# Nanobody edits at a predicted interface with yeast YDL144C

Target, the uncharacterized Saccharomyces cerevisiae protein YDL144C: MSRILVIGAGGVGVITALSLWLKKESDVSLVVRSDYDRVLKHGYTIESCDYGRLEGWRPHHIYSSVEDAASAADNQGYNYIVVTTKNIIDGPVNSRVSNIIRPVLEKNKELHGPQLTTHILLVQNGIDIEKEIWAEFPREQYRYTVLSGIQLIGSTKIGSGHISQVGQDHLSCGAFDPQDAAAIQAANDFVRMYSNEGQNFVEFDPRVRYSRWKKLLYNAAINTSTALVGLDVPRCLEFGVNKKSTEIEVFHPAMREIIAIAASEGIIIEEEFITMFTEITRKKVFKPSMCVDCEKGQLMELEVILGNPIRIAKRNGVATPTLSILYNLLVLVQAKLKERKGLLKFDEKTATLVDE

Starting nanobody: QLQLVESGGGLVQAGGSLRLSCTASGSTYAMGWFRQGPGKEREFVAAISGSGGSTYYADSVKGRFTISRDNAKNTLYLQMNSLKSEDTAVYYCAAPDYYEGWSFDYWGKGTRVTVSS

This is the structural model for those sequences.
């Protein structure tokens, strides 16, 4: 029986824990921060298009922090760490994924040494998100694999302890290193553990890098543009000059730049996807996730969606005029959000940033 | 949950024609056709916008295939003319999840097309 720790209790994390719990093949733990006392006392209320309505639901274990999950007296080590938090690498140091998971990796090593391989599943947006893990946890000192989860789900926390899922759960899970047999096995095992008799759609992803670069067409062009201006996709398209300039001068050029960067990394994405991604949400009046995060005053996944591809482009000699403008303007939006949160201070007397 | 049901597949001689249909259980936006030949990866065939005003085709089928839709009937069509043996495949109808909107998330079970020489 696999022991699974889910980190992040937003709409995605709670539904992930529920799907694993319903399968009855796993011991499911969930880290619940702000809602901990409410969920401990009353459980979750969940309204799911896939799994039905549940009242008073809890996974097998809940914790108020990752540190508490790792130090629990009955902790026998976690086989899987599932990270569903936003990946804000330019945020506070304790928000880095490596710092978030370190207490669990250290505890697994303390309890089992080399006999437990820890499977780290990153259910997060962007590219190169696995590289921090590889850099921070040398393979001679730690036994782990890194897995990719691309989850397409319409699930939202609509109140304390209250989750509404209106979009079907679709998860693609694979190994970041396609030559790591243990990672491939762990990804296939997770697909089996997550699958619920056709109530959801979950599949093994044999081409993780391709899948993440393809998804980046939408994230790097549309999520970023909508976040910058605070508009849904239909408004971005209709408000453009002659109802055309947004797609012709912003979305398409940004997507072409992503395709060129991916090609410089050996990943070929068909140009038909530019049109497909532009059209998918043309008539759908809602805001993509980065736009929603920005409106809620939350930091954006800016570096993993724009910063990382731009850094790859610079190393490979690929021009990114559209992505660079979007990135640099969003850096200012991110700084404004950081200032509101007290993570950045500007001294108005000197017109300079204050050192932390 | 959106359901997609394809029909119209069958056996046809090279140079012949077939028309595929896909009925959706509810409203959709963009829709597409994909196919998977024996021992091959699934490949894109054609896509159409929600309104039907824009159409897109893989190079291998341009000029031979026509995608269309009837939104009153929630039905997607693929007219396949001048069929070649290379067109032998299982053809899948696909639609995005309208809440996330950027990938094809709903798939039919497929309809088999066999083109004999």
């Amino acid at each position: 029986m696999s022991r699974i720790l889910v980190i992040g209790a937003g709409g995605v994390g709670v539904i992930t824990a529920l799907s694993l719990w319903l399968k009855k093949e796993s011991d499911v733990s969930l880290v619940v921060r702000s809602d901990y006392d409410r969920v401990l006392k009353h459980g979750y209320t969940i309204e799911s298009c896939d799994y039905g309505r549940l009242e008073g639901w809890r996974p097998h274990h809940i914790y108020s922090s990752v540190e508490d999950a790792a130090s629990a007296a009955d902790n026998q080590g976690y086989n899987y760490i599932v990270v569903t938090t936003k990946n804000i690498i330019d945020g506070p140091v304790n928000s880095r994924v490596s710092n978030i998971i370190r207490p669990v990796l250290e505890k697994n090593k303390e309890l089992h040494g080399p006999q437990l391989t820890t499977h780290i599943l990153l259910v997060q947006n962007g590219i190169d998100i696995e590289k921090e893990i590889w850099a921070e946890f040398p393979r001679e000192q730690y036994r782990y694999t890194v897995l990719s989860g691309i989850q397409l789900i319409g699930s939202t926390k609509i109140g304390s302890g209250h989750i509404s899922q209106v979009g079907q759960d679709h998860l693609s899970c694979g190994a970041f290193d396609p030559q790591d047999a243990a990672a491939i096995q762990a990804a296939n095992d997770f697909v089996r553990m997550y699958s619920n008799e056709g109530q959801n759609f979950v599949e093994f992803d044999p081409r993780v890098r391709y899948s993440r670069w393809k998804k980046l067409l939408y994230n790097a062009a549309i999520n970023t543009s909508t976040a910058l201006v605070g508009l849904d996709v239909p408004r971005c398209l209709e408000f453009g000059v002659n109802k055309k300039s947004t797609e012709i001068e912003v979305f398409h050029p940004a997507m072409r730049e992503i395709i060129a960067i991916a090609a410089s990394e050996g990943i070929i994405i068909e140009e038909e996807f530019i049109t497909m991604f532009t059209e998918i949400t043309r008539k759908k009046v809602f805001k993509p996730s980065m736009c929603v995060d920005c409106e809620k005053g939350q930091l954006m996944e800016l570096e993993v969606i724009l910063g990382n591809p731009i850094r790859i482009a610079k190393r490979n000699g690929v021009a990114t005029p559209t992505l660079s403008i979007l990135y640099n303007l969003l850096v200012l939006v991110q700084a404004k959000l950081k200032e509101r949160k007290g993570l950045l201070k500007f001294d108005e007397k000197t017109a300079t940033l204050v050192d932390e | 949950q959106l359901q997609l049901v394809e029909s119209g597949g069958g056996l046809v001689q090279a140079g012949g024609s077939l028309r595929l249909s896909c009925t959706a259980s509810g409203s959709t936006y963009a829709m597409g056709w994909f196919r998977q030949g024996p021992g091959k990866e699934r490949e894109f065939v054609a896509a159409i916008s929600g309104s039907g005003g824009s159409t897109y085709y893989a190079d291998s089928v341009k000029g031979r295939f026509t995608i269309s839709r009837d939104n009153a009937k929630n039905t997607l069509y693929l007219q396949m003319n001048s069929l070649k043996s290379e067109d032998t495949a299982v053809y899948y109808c696909a639609a995005p999840d309208y809440y996330e909107g950027w990938s094809f998330d709903y798939w039919g079970k497929g309809t088999r097309v066999t083109v004999s020489s």

The site spans target residues Ile259 to Glu270, where a helix runs into a loop, along with Trp134, Phe176 to Gln179, Arg209 and Arg315 to Val318. All structures here are modeled, so every effect on binding is a prediction rather than a measurement. Numbering is sequential along each chain and follows no antibody scheme.

Each round edits the working design, the best so far. Initially this is the starting nanobody, which has no reliable placement on the target.

## The CDR2 region and CDR3

Round 1 combines p.Ala47Ser and p.Gly50Tyr, in the region of the second binding loop (CDR2), with p.Tyr99Asp in the third (CDR3). Predicted binding stays equally poor. The placement remains too uncertain to assign contacts, and the edits are dropped.

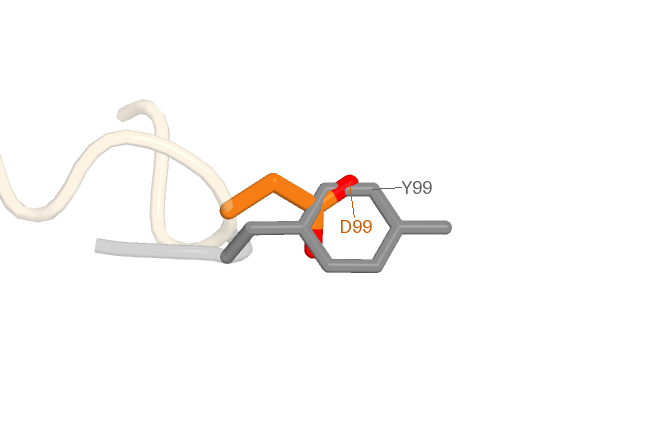
The p.Tyr99Asp edit with the old binder overlaid on the new pose; old side chains are gray, new ones orange and target residues blue, though none is near enough to appear here. Here and below, any dashes link polar atoms that lie close in one sampled model; the text counts only contacts that most of the models share.

Round 2 pairs p.Ala47Ile with p.Ser54Lys in CDR2, and predicted binding is no better. Added hydrophobic bulk and positive charge leave the pose unresolved, so neither is kept.

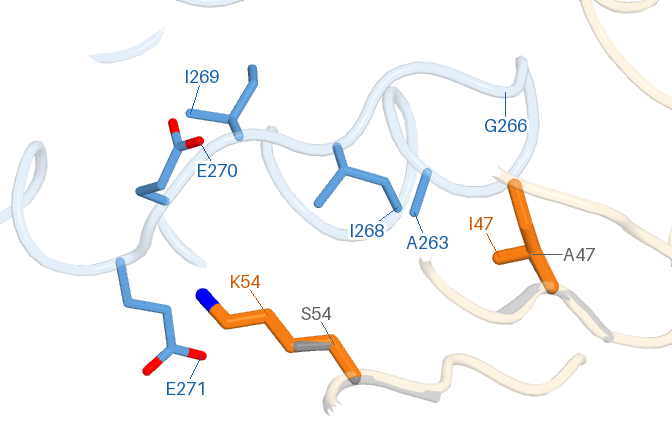
Overlay of p.Ala47Ile and p.Ser54Lys in the new pose, near target Ala263, Ile268 and Glu270.

In round 3, p.Ala47Val and p.Gly50Tyr leave predicted binding just as poor. These larger side chains yield no dependable interface, and the starting sequence stays.

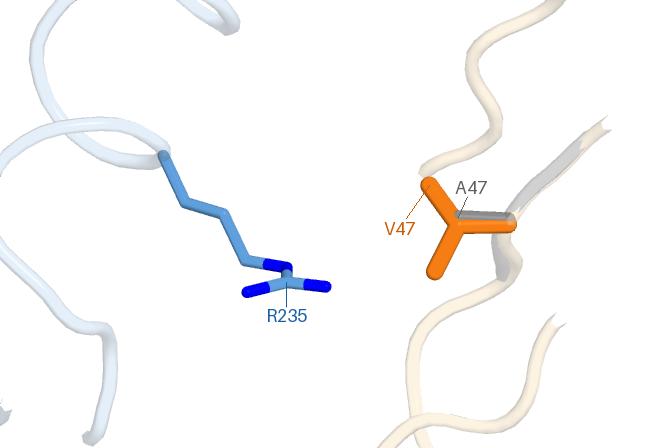
Overlay of p.Ala47Val in the new pose, near target Arg235.

Round 4 introduces p.Pro96Arg near the start of CDR3 and is predicted to boost binding greatly. The nanobody now has a credible pose, with Arg96 hydrogen bonding to the backbone of target Glu265. Proline restricts loop shape and cannot donate a hydrogen bond, so both its removal and the new bond may help, apparently outweighing the nearby positive charge of target Arg209. This becomes the working design.

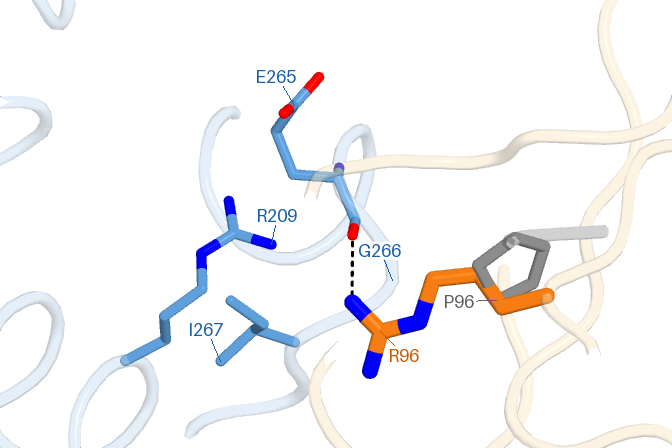
Overlay of p.Pro96Arg in the new pose, with target Arg209, Glu265 and Gly266.

Round 5, p.Ala47Ser with the reversion p.Arg96Pro, is expected to give a far weaker binder. In the working design, Ala47 rests against target Ala263 and Arg96 bonds to the target backbone; the variant has no trustworthy pose and is discarded. Given round 4, proline is the likely cause.

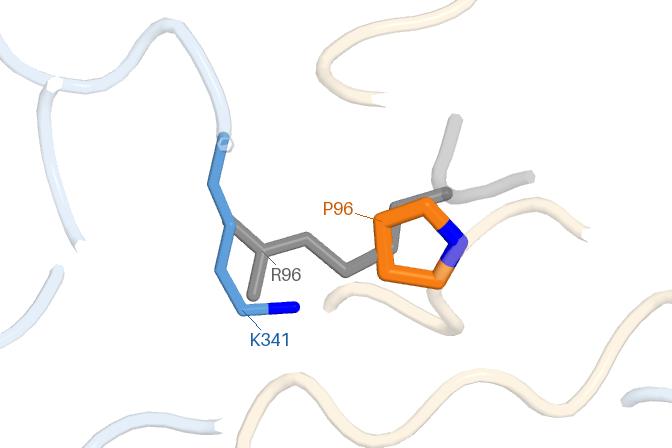
Overlay of p.Arg96Pro in the new pose, near target Lys341.

Round 6 combines p.Ala47Ser, p.Ser49Tyr and p.Arg96Pro, and predicted binding is far weaker. Binder Ser49 only grazes target Ile268. Tyrosine offers more surface, but the placement becomes uncertain, and the edits are dropped.

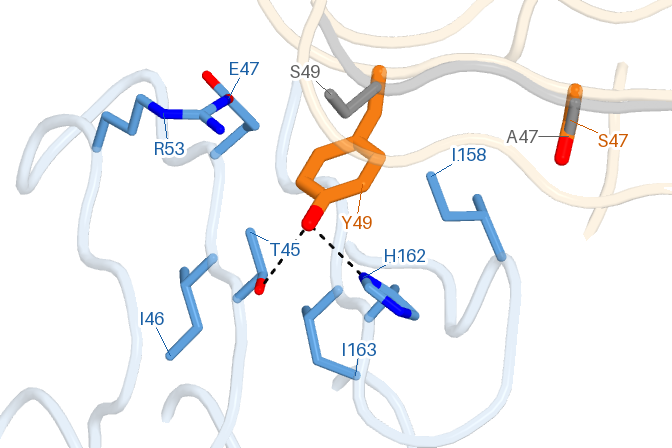
Overlay of p.Ser49Tyr and p.Ala47Ser in the new pose, near target Ile46, Glu47 and His162.

Round 7 makes p.Ala47Ser, p.Ser54Arg and p.Arg96Pro, which are predicted to diminish binding sharply. Binder Ser54 lies against target Ile268, whereas Arg54 cannot be reliably located. The working design stands. Rounds 5 to 7 all contain both Ser47 and Pro96, so any separate cost of serine is unknown.

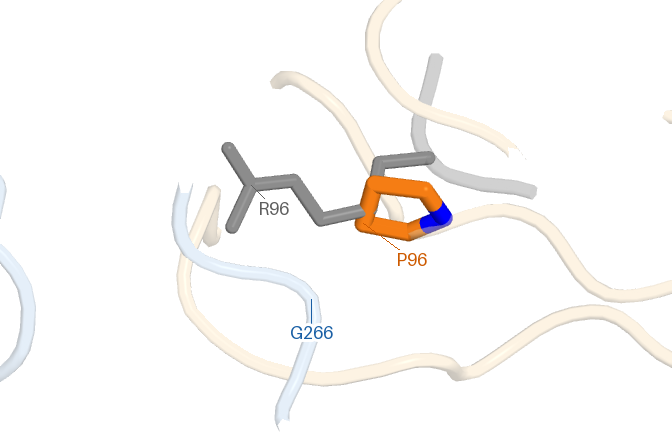
Overlay of p.Arg96Pro in the new pose, beside target Gly266.

## Around target Ile268 and Arg209

Round 8 brings together p.Ala47Val, p.Ser54Lys, p.Ala58Val and p.Asp97Gly. The result is expected to be a far stronger binder, and all four are carried forward. Val47 retains alanine's contact with target Ala263 and also reaches Ile268, matching a branched hydrocarbon to a nonpolar patch. Lys54 keeps the contact with target Ile268 and adds a salt bridge to Glu270. Binder Arg96 gains a hydrogen bond to the backbone of target Gly266.

Binder positions 58 and 97 make no persistent contact before or after, although glycine could alter the shape of CDR3. No single edit can be credited. Similar chemistry at 47 and 54 brings no gain in round 2, suggesting that it depends on the rest of the binder.

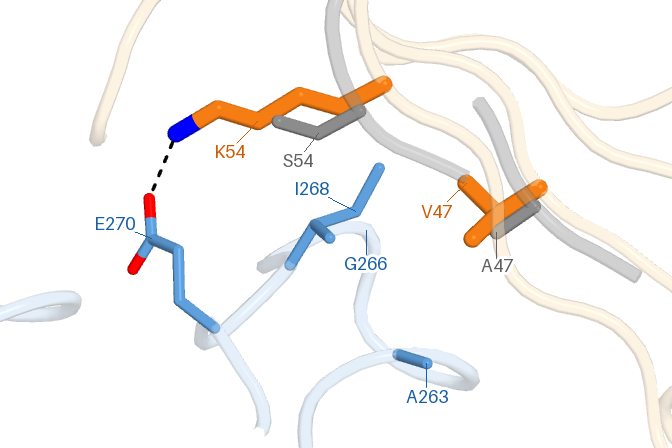
The p.Ala47Val and p.Ser54Lys edits with target Ala263, Gly266, Ile268 and Glu270.

With p.Ser49Asp and p.Tyr99Ser in round 9, predicted binding is about the same. Asp49 skims target Ile268 as serine does, while position 99 trades packing against target Arg207 for a faint contact with Pro178. Binder Glu100 loses its salt bridge to target Arg207 but gains a backbone hydrogen bond to Arg209, as binder Trp102 loses one. Binder Arg96 no longer sits near that like charge. These shifts may cancel, and the edits are not kept.

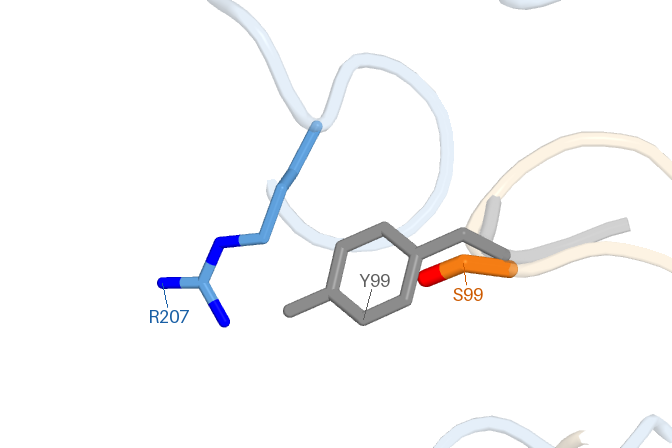
The p.Tyr99Ser edit beside target Arg207.

Round 10 applies p.Tyr56Met, p.Gly101Val and p.Ser103Arg, and predicted binding is much weaker. Beforehand, Tyr56 covers target Ile259, Ala260 and Ala263, Gly101 makes a backbone hydrogen bond to target Arg209, and Ser103 brushes target Arg209 and Glu265. Afterward, no reliable pose remains. Methionine may cover the helix less well than a ring, valine may strain the loop, and arginine may repel Arg209. These possibilities cannot be separated, and the set is dropped.

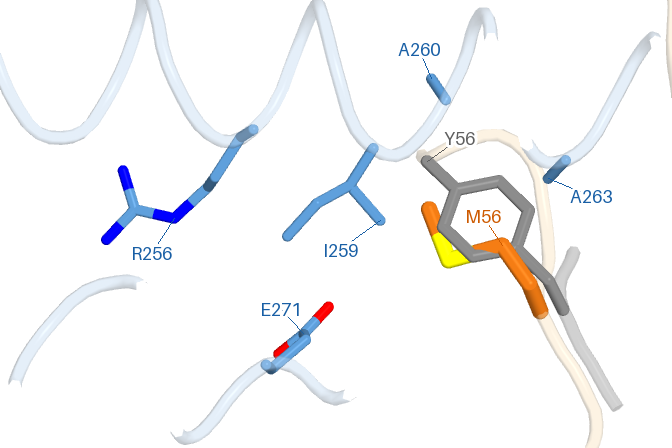
The p.Tyr56Met edit near target Ile259, Ala260 and Ala263.

## The interface rim

Round 11, p.Ser49Asp with p.Gly50Ser, leaves predicted binding essentially level. Position 49 still grazes target Ile268, and position 50 stays uninvolved. Binder Tyr99 shifts from target Arg207 to pack and hydrogen bond with Phe176, and binder Tyr29 bonds to target Gln179. However, binder Tyr98 leaves Gln179, and binder Arg96 loses its bond to target Gly266. The exchange appears neutral and is not adopted.

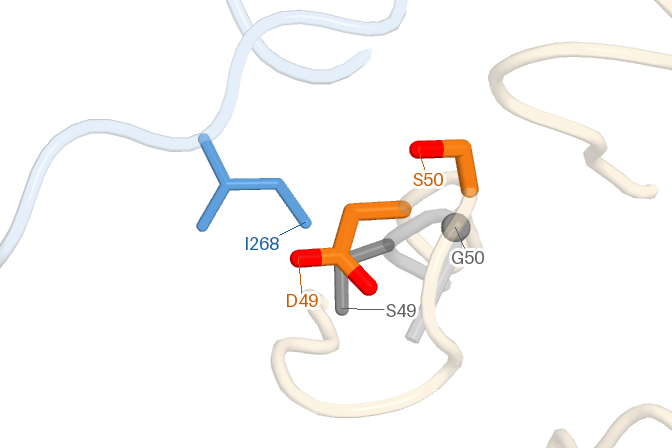
The p.Ser49Asp and p.Gly50Ser edits with target Ile268.

Round 12 pairs p.Gly50Ser with p.Tyr99Ser and is predicted to boost binding slightly. Neither serine engages the target consistently, and tyrosine's contact with target Arg207 disappears, so the contacts do not explain the gain. Both edits enter the working design.

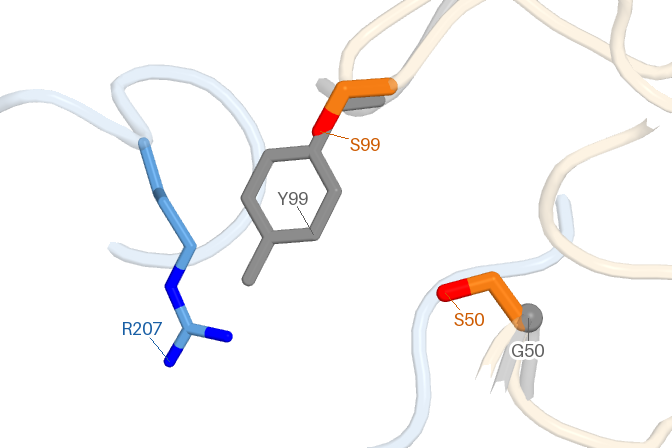
The p.Tyr99Ser and p.Gly50Ser edits with target Arg207.

Round 13 tests p.Ser49Asp alone, with little change in predicted binding. Either side chain meets target Ile268 only marginally, which may explain why the charge is tolerated. Ser49 stays.

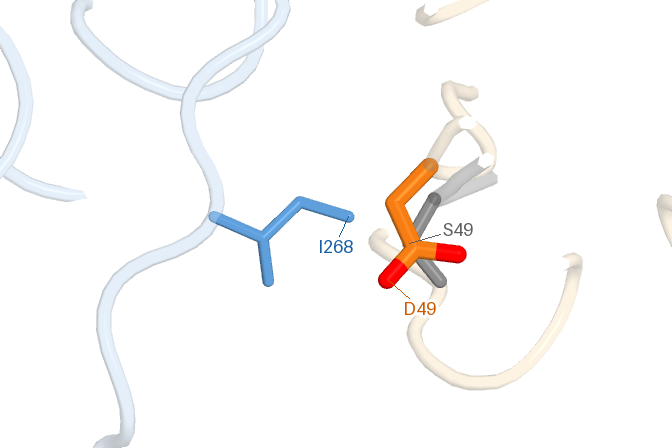
The p.Ser49Asp edit beside target Ile268.

## CDR1 and its neighboring loops

Round 14 combines p.Tyr29Glu in CDR1 with the reversions p.Ser50Gly and p.Ser99Tyr, and is expected to give a weaker binder. Positions 29 and 50 have no lasting contacts either way, and restored Tyr99 only brushes target Gln179. Binder Trp102 gains packing with target Glu130 and Phe176, and Arg96 bonds to the backbone of target Glu265. Binder Glu43, Tyr98 and Glu100 lose contact with target Gly317, Gln179 and Pro178, respectively. The losses may dominate, and the edits are discarded.

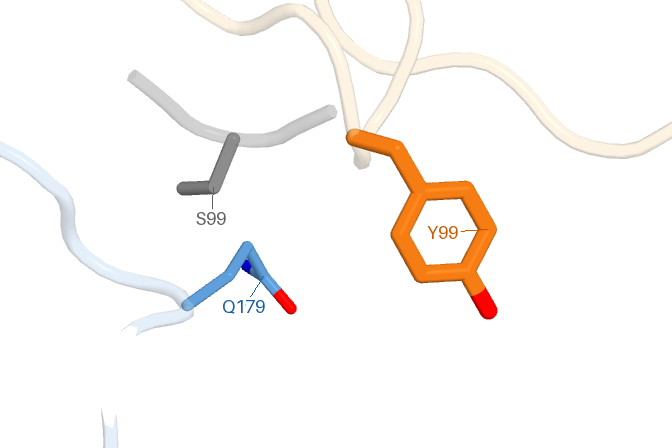
Overlay of p.Ser99Tyr in the new pose, near target Gln179.

In round 15, with only p.Tyr29Glu and p.Ser50Gly, predicted binding is probably weaker. Neither position holds a steady contact, but binder Tyr98 and Trp102 lose their packing against target Gln179 and Trp134, suggesting an indirect effect on CDR3. The working design is unchanged.

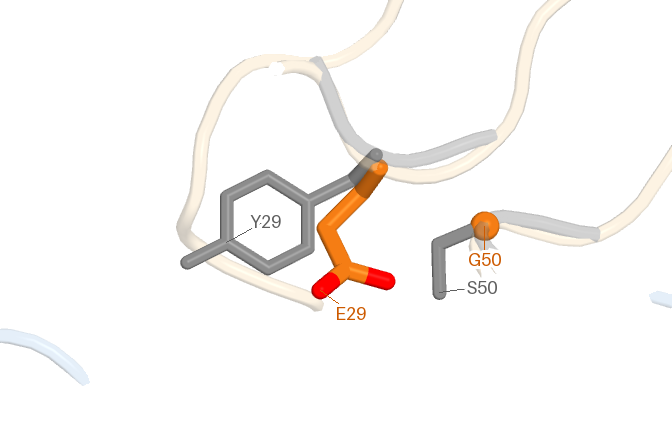
The p.Tyr29Glu and p.Ser50Gly edits, with no target residue near enough to draw.

Round 16 combines p.Tyr29Glu, p.Ala30Ser and p.Trp102Arg. Predicted binding is stronger, and all three are kept. Ser30 preserves alanine's contact with target Gly266 and adds a hydrogen bond to its backbone, which a small hydroxyl side chain can readily approach. Arg102, like tryptophan, lies against target Trp134 and makes a backbone hydrogen bond to Arg209; its flat, cationic end may suit the aromatic ring.

Binder Val47 and Arg96 now pack against target Gly266, although Arg96 loses its hydrogen bond there and binder Glu100 leaves target Pro178. Position 29 still has no steady contact. Ser30 and Arg102 are the likelier contributors, but neither is tested alone.

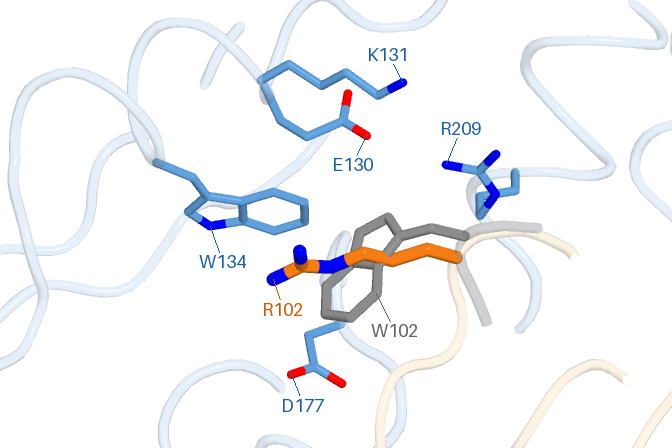
The p.Trp102Arg edit among target Glu130, Trp134, Asp177 and Arg209.

## The whole interface

The best design comes from round 16. It has a confidently modeled interface and is expected to be a far stronger binder than the starting nanobody.

Final sequence: QLQLVESGGGLVQAGGSLRLSCTASGSTESMGWFRQGPGKEREFVAVISSSGGKTYYVDSVKGRFTISRDNAKNTLYLQMNSLKSEDTAVYYCAARGYSEGRSFDYWGKGTRVTVSS

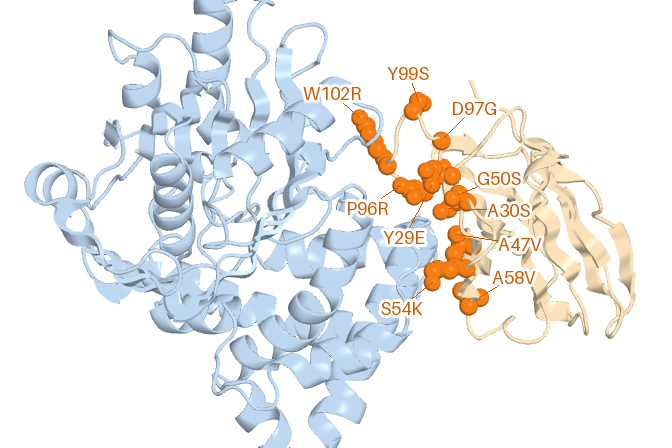
The final complex, with the target pale blue, the binder pale orange and side chains that differ from the start as orange spheres.

The predictions favor nonpolar coverage of the target surface from Ile259 to Ile268, with a branched side chain at binder position 47 and aromatic rings at 44, 56 and 104. Binder Phe44 also forms a backbone hydrogen bond with target Asn316, which binder Phe34 contacts too, although none of these phenylalanines is varied.

Around this patch, the favored design has a small hydrogen-bond donor at 30 for target Gly266, a long positive side chain at 54 for target Glu270, and a broad side chain at 102 against target Trp134. Arginine in place of proline at 96 is the only predicted gain isolated to one edit. Aspartate at 49 offers no evident advantage, and position 99 need not be aromatic. The predictions argue against proline at 96, and against combining Met56, Val101 and Arg103.